Researcher: What surface does the binder cover on this target, a Clostridium protein of the N-acetylmuramoyl-L-alanine amidase family? These are the sequences.

Target: MNDGYSHWIKDARGWWLRYSDGTWPMGNTGAFHWEKVNGRWWAFGAEGYLSTGWIYDTLYQGWFYMDENQGMLTGWQFINGKWYYLNSNQDGSAGIMYSKRRTPDGWYVKEDGSWDEEAGR

Starting minibinder: MISKLEFLQFNSKGYIDENGEIKREGYIILYYKDGDKDRVKKIYVPADESTEEIRKKIKEALQ

Co-folded model of the target and the binder:
């Protein structure tokens, strides 16, 4: 996969990676190509572009939030006016949004992933 | 033996074929436990295979 050389390209549609052999990351419908670059995870969709914002990956069966500069976010994140918890464990489920459960620090998040201030403590 | 999936990575690449058309192909890397042993398996994913078919292949590979 990675032959030790790749570089970022930006065009009118967004960012993408080009490998030295002329290929590029290109996911499938609902299934993203995940690439680790400079210690951060990046997701590339079916048209080969870096995904940003909320994405759902059907293979992991979970939501992720992708930042254009930081890649896959983890931990507590304030997104579009609401707090979300993205799994911060260093395992195969890192980055997946918590839903309808308590976070490791004891707060409850609703089915849509947003913090439930009233369910409390 | 019962295999337990620890991690997966979908690796799918685009390329341009001899006719100048964009194609894609890839594989899934499965990291799993077989008892106490760590194992890795690659599963080929043809272009445009549905995620349902991919999930079925993963399930079969771990049995």
């Amino acid at each position: 996969m990675n032959d030790g050389y790749s570089h970022w390209i930006k065009d009118a549609r967004g960012w993408w990676l080009r490998y030295s052999d002329g290929t590029w990351p290109m996911g499938n419908t609902g299934a993203f190509h995940w690439e680790k670059v400079n210690g951060r995870w990046w997701a590339f969709g079916a048209e080969g572009y870096l995904s940003t914002g909320w994405i759902y990956d059907t293979l992991y069966q979970g939501w992720f939030y992708m930042d254009e500069n930081q890649g896959m976010l983890t931990g507590w994140q304030f997104i579009n006016g609401k707090w979300y918890y993205l799994n911060s464990n260093q395992d195969g489920s890192a980055g997946i949004m918590y839903s309808k459960r308590r976070t490791p620090d004891g707060w409850y998040v609703k089915e849509d992933g947003s913090w439930d201030e009233e369910a409390g403590r | 033996m019962i295999s337990k999936l620890e991690f997966l990575q979908f690796n799918s690449k685009g390329y341009i074929d001899e006719n100048g058309e964009i194609k894609r192909e890839g594989y899934i890397i499965l990291y799993y436990k077989d008892g106490d042993k760590d194992r890795v398996k690659k599963i080929y994913v043809p272009a445009d295979e549905s995620t349902e078919e991919i999930r079925k292949k993963i399930k079969e590979a771990l049995q």

Modeller: It covers a patch of strands and loops rich in aromatic residues. The binder's first strand runs across it, making backbone hydrogen bonds to target W24, M26, W34 and Y60. Its second strand lies by target W24 and M26, and its helix meets the target's T58, L59 and Q61. All structures and outcomes here come from computation, not measurement. Each mutant is compared with its parent, the best design up to that point.

Researcher: What happens with L8P in the first strand and R55A in the helix?

Modeller: Together they give a large predicted loss, with no reliable pose. Binder L8 rests against target Y60 and bonds to it through the backbone, while R55 hydrogen-bonds to target T58 and Q61. Proline lacks an amide hydrogen and distorts strands, and alanine cannot make arginine's bonds, so either could be responsible.

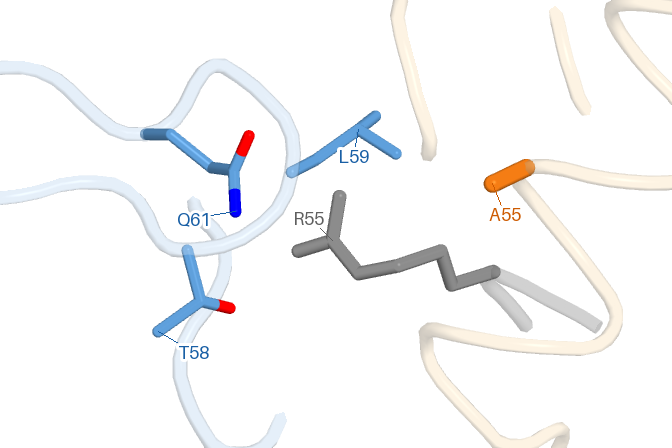
R55A beside target T58, L59 and Q61, with the old side chain gray, the new one orange and target residues blue. The close-ups each come from a single predicted structure, whose polar contacts are dashed; only those that persist from model to model count as bonds in the text.

Researcher: And L8K, paired with K42R in the third strand?

Modeller: This mutant scores far below the parent and has no dependable placement. Binder K42 has no consistent target contact, so suspicion falls on the charge replacing leucine beside target Y60, though the pair leaves that unproven.

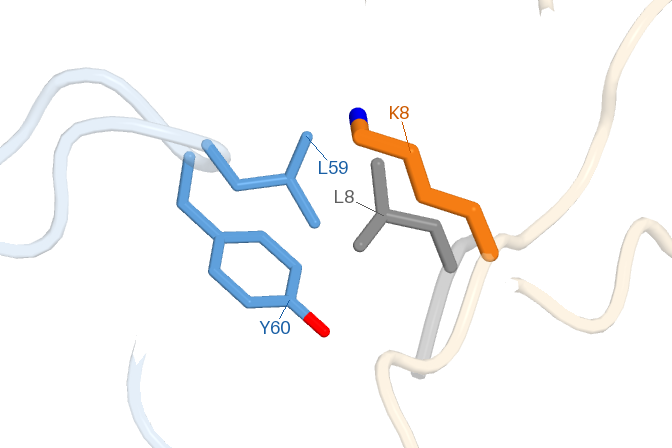
L8K with target L59 and Y60.

Researcher: What does R24E do in the second strand?

Modeller: Predicted affinity decreases sharply, and the pose becomes uncertain. Binder R24 lies against target M26 and hydrogen-bonds to the backbone of G27 and A46. Glutamate is shorter and cannot donate bonds to backbone carbonyls, which probably costs this anchor.

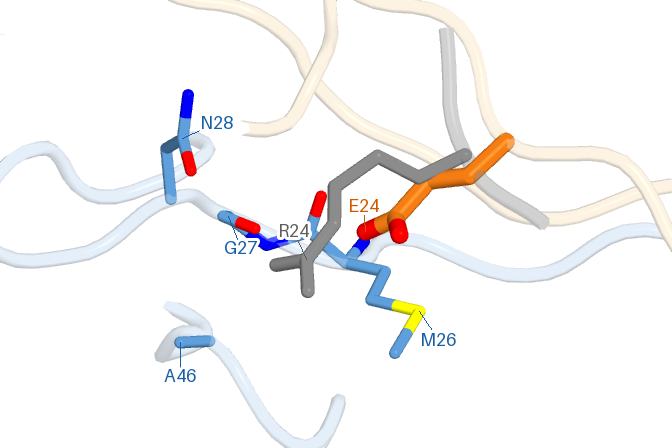
R24E laid onto the parent's pose, with target M26, G27, N28 and A46.

Researcher: How about L8R with I22V?

Modeller: The pair underperforms badly in silico, with no trustworthy pose. Arginine puts a charge by target Y60, while valine shortens the second-strand side chain that covers target W24 and M26. Both could weaken hydrophobic packing, and their effects cannot be separated.

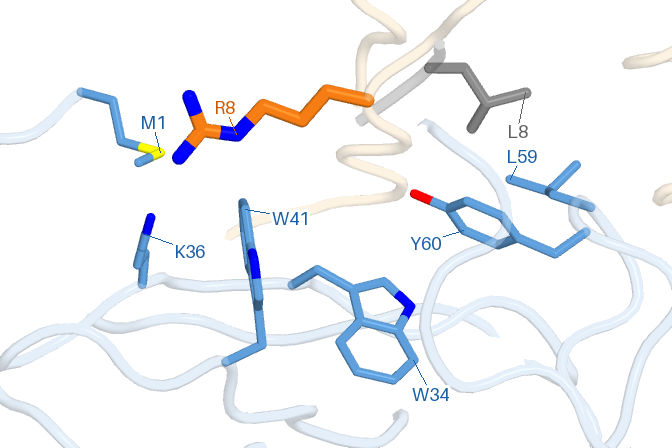
L8R laid onto the parent's pose, with target residues including W41, L59 and Y60.

Researcher: What about Y15E in the first strand, plus D48P in a loop?

Modeller: That mutant is predicted to bind far more weakly, and its position is unresolved. Binder Y15 only grazes target T23 and W24, and D48 has no stable target contact, so the interface doesn't explain it. The binder's own fold may be disturbed.

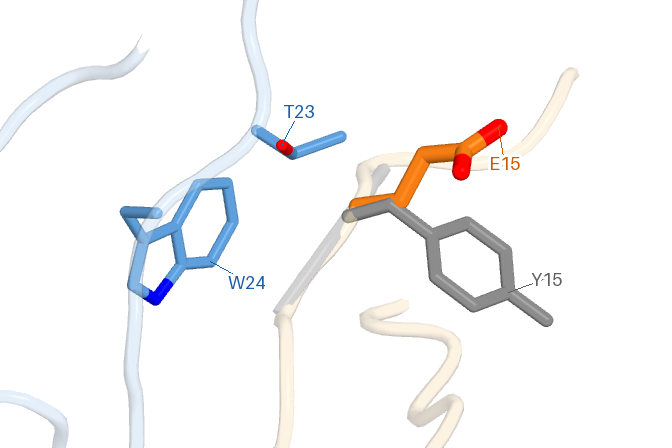
Y15E near target T23 and W24.

Researcher: Suppose L8R comes with K13R, also in the first strand?

Modeller: The result is a steep predicted loss, without a credible pose. Binder K13 sits against target M1, Y19 and T23, and arginine keeps its charge but adds bulk. Every mutant so far with a charge at binder position 8 fares badly, which is suggestive, but each carries a second mutation.

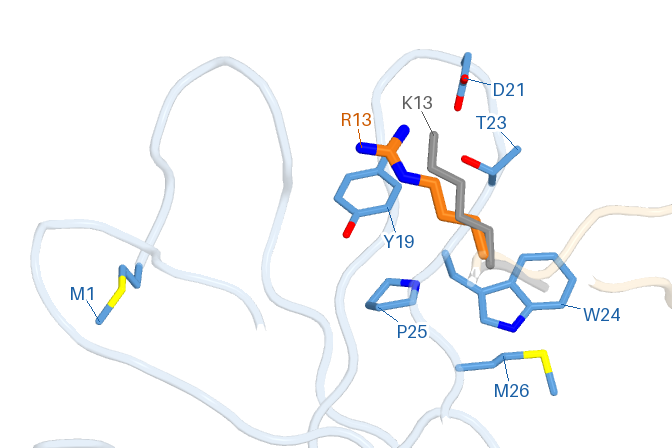
K13R among target residues including M1, Y19, D21 and T23.

Researcher: How does N11R fare, in the same strand?

Modeller: It outperforms the parent in silico. The asparagine simply rests on target H33. Arginine keeps that contact and reaches further, forming a salt bridge with target E35 and a hydrogen bond to Y19. Its length and charge appear to suit this acidic spot. N11R is carried forward.

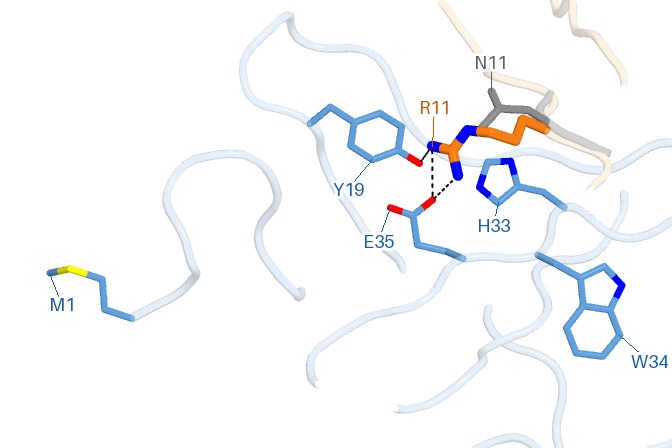
N11R with target Y19, H33 and E35.

Researcher: And S3K, in the opening loop, together with L8M?

Modeller: Predicted affinity increases, and both mutations join the parent. Binder position 3 has no lasting target contact either way. Methionine at 8 keeps leucine's packing and backbone bond with target Y60 and also reaches L59, which binder I28 now touches too. A flexible, uncharged side chain plausibly fits these hydrophobic residues well, but a contribution from S3K cannot be excluded.

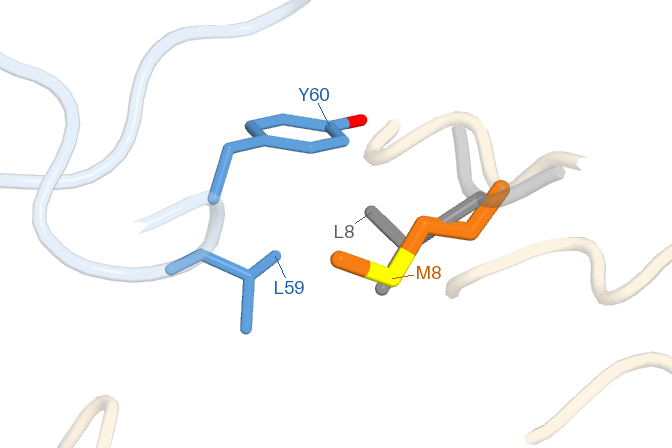
L8M beside target L59 and Y60.

Researcher: What comes of Q9F, next along the strand?

Modeller: It scores well below the parent. Binder Q9 hydrogen-bonds to the backbone of target W34 and lies against W41, whereas phenylalanine does neither and merely brushes Y60. Binder F7 also loses target W41, and I28 loses L59, though R55 regains a bond to Q61. Despite the aromatic surroundings, this position seems to need a polar tip.

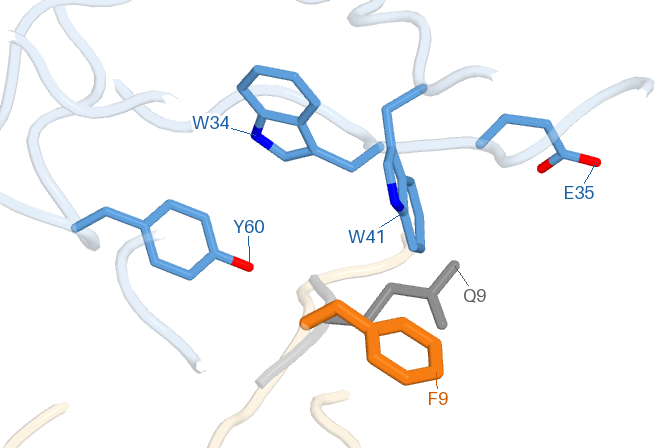
Q9F with target W34, E35, W41 and Y60.

Researcher: And its neighbor, F10A?

Modeller: F10A is a predicted loss. The binder's phenylalanine nestles among target N28, A31, F32 and L59. Alanine retains the backbone bonds to target W34 and Y60 but gives up all that packing, so the ring itself appears to contribute.

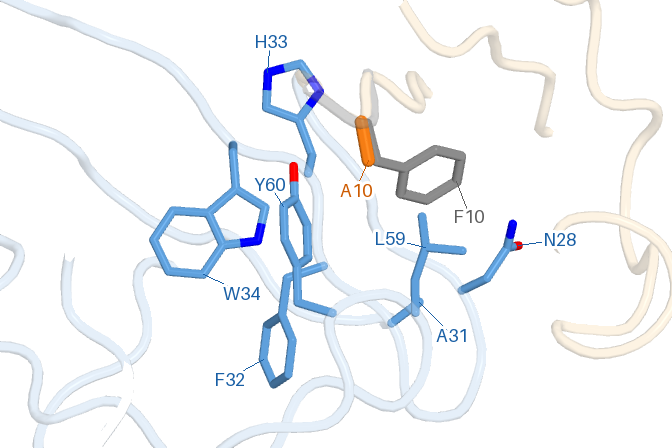
F10A with target residues including N28, A31, F32 and L59.

Researcher: Back in the second strand, what does I22K do?

Modeller: The mutant is predicted to bind more weakly. Lysine still lies on target W24 and M26, as isoleucine does. Elsewhere, binder R24 loses its packing on target M26 and bonds to N28, and binder E6 gains a backbone bond to target D91. The contacts give no clear cause, but a charged side chain probably covers this greasy patch less well.

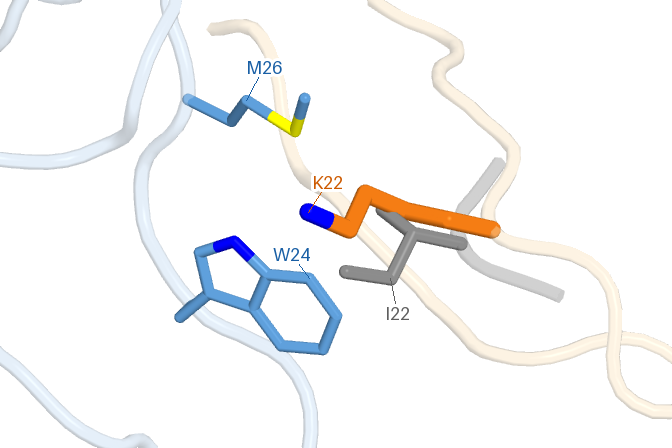
I22K against target W24 and M26.

Researcher: What about E6T, early in the first strand?

Modeller: Predicted affinity is essentially unchanged, and the parent keeps E6. Glutamate and threonine make the same backbone-to-backbone bond with target G92, which likely explains why the swap matters so little.

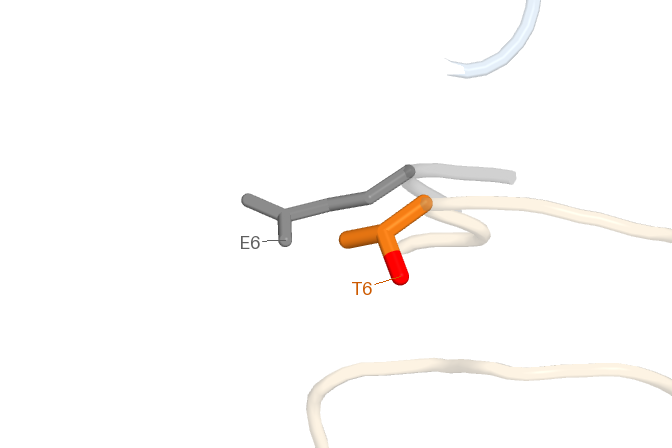
E6T, with no target residue close enough to be drawn.

Researcher: What if position 11 changes again, with R11G?

Modeller: It falls far below the parent in silico, and no convincing pose emerges. Glycine removes the binder side chain that meets target Y19, H33 and E35. The starting asparagine holds a pose without the salt bridge, so lost H33 packing or a floppier strand probably matters as well.

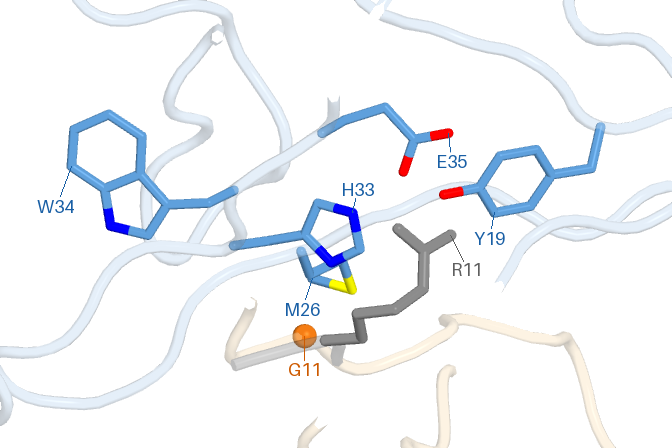
R11G with target residues including Y19, H33 and E35.

Researcher: How does R24W compare?

Modeller: It brings a large predicted loss. In this parent, binder R24 lies on target M26 and bonds to the G27 backbone. Tryptophan keeps both contacts and adds a bond to the M26 backbone and packing on N28, so the contacts don't account for the drop. Since glutamate also does badly here, arginine's positive charge or flexible reach may be what counts.

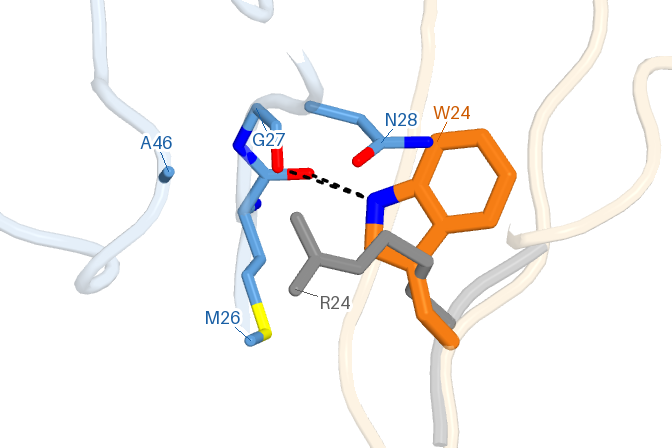
R24W with target M26, G27, N28 and A46.

Researcher: And K13M, in the first strand?

Modeller: That is a predicted gain, and it becomes the parent. The binder's lysine here touches target T23 and forms a salt bridge with D21. Methionine gives up the bridge but settles against target Y19, T23 and H33, while binder R11 loses its bond to Y19. Nonpolar packing against those rings seems worth more than the polar links it replaces.

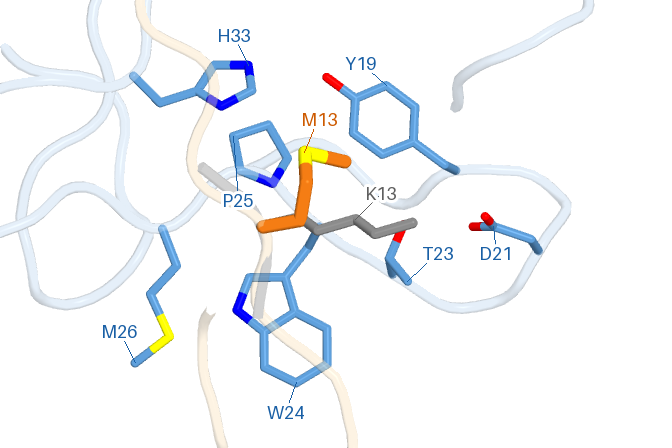
K13M among target residues including Y19, D21, T23 and H33.

Researcher: What does S12Q do, just beside it?

Modeller: It underperforms the parent in silico. Binder S12 bonds to the backbone of target M26, sits against G27, and bonds to H33 through its own backbone. Glutamine keeps those bonds and adds others to target G27 and N28, and binder M13 picks up target P25, but the packing on G27 goes. Serine's snug fit may matter more than extra hydrogen bonds, though the contacts don't settle it.

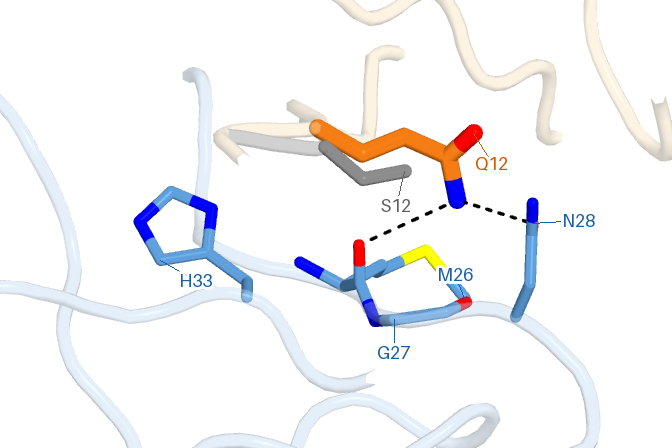
S12Q with target M26, G27, N28 and H33.

Researcher: Which design comes out best overall?

Modeller: The one carrying S3K, L8M, N11R and K13M. It is predicted to bind far more tightly than the start, with a confidently modelled interface.

Final minibinder: MIKKLEFMQFRSMGYIDENGEIKREGYIILYYKDGDKDRVKKIYVPADESTEEIRKKIKEALQ

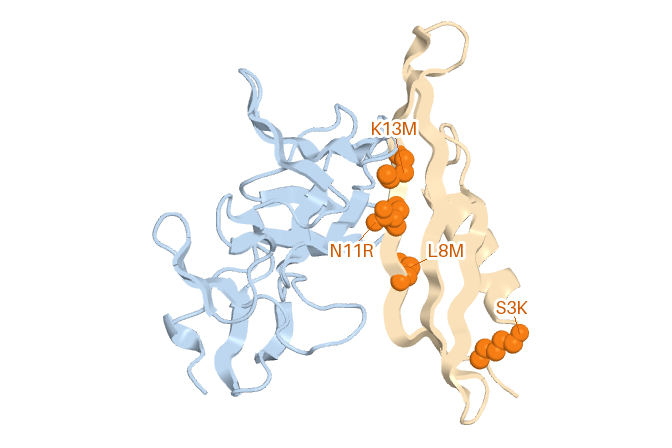
The final complex, with the target pale blue, the binder pale orange and side chains that differ from the start as orange spheres.

Researcher: So what does this target want from a binder?

Modeller: The predictions favor a first strand that bonds through its backbone to target W24, M26, W34, Y60 and G92, with a side chain suited to each stop. Binder position 9 favors glutamine for the target's W34 backbone, and 10 a ring among target N28, A31, F32 and L59. Position 11 favors arginine reaching target E35, 12 a small serine by target G27, and 13 methionine against target Y19 and H33. Methionine at 8 looks suitable beside target L59 and Y60, although it appears only alongside S3K.

In the second strand, the predictions favor isoleucine at 22 over target W24 and M26, and arginine at 24 for the target's G27 and A46 backbone. The helix covers target T58, L59 and Q61, but no mutant isolates its role. Position 6 accepts glutamate or threonine.

They disfavor stripping the side chain from 10 or 11, phenylalanine at 9, glutamine at 12, lysine at 22, and glutamate or tryptophan at 24. Proline or a positive charge at 8 is also best avoided, though that evidence comes only from paired mutations.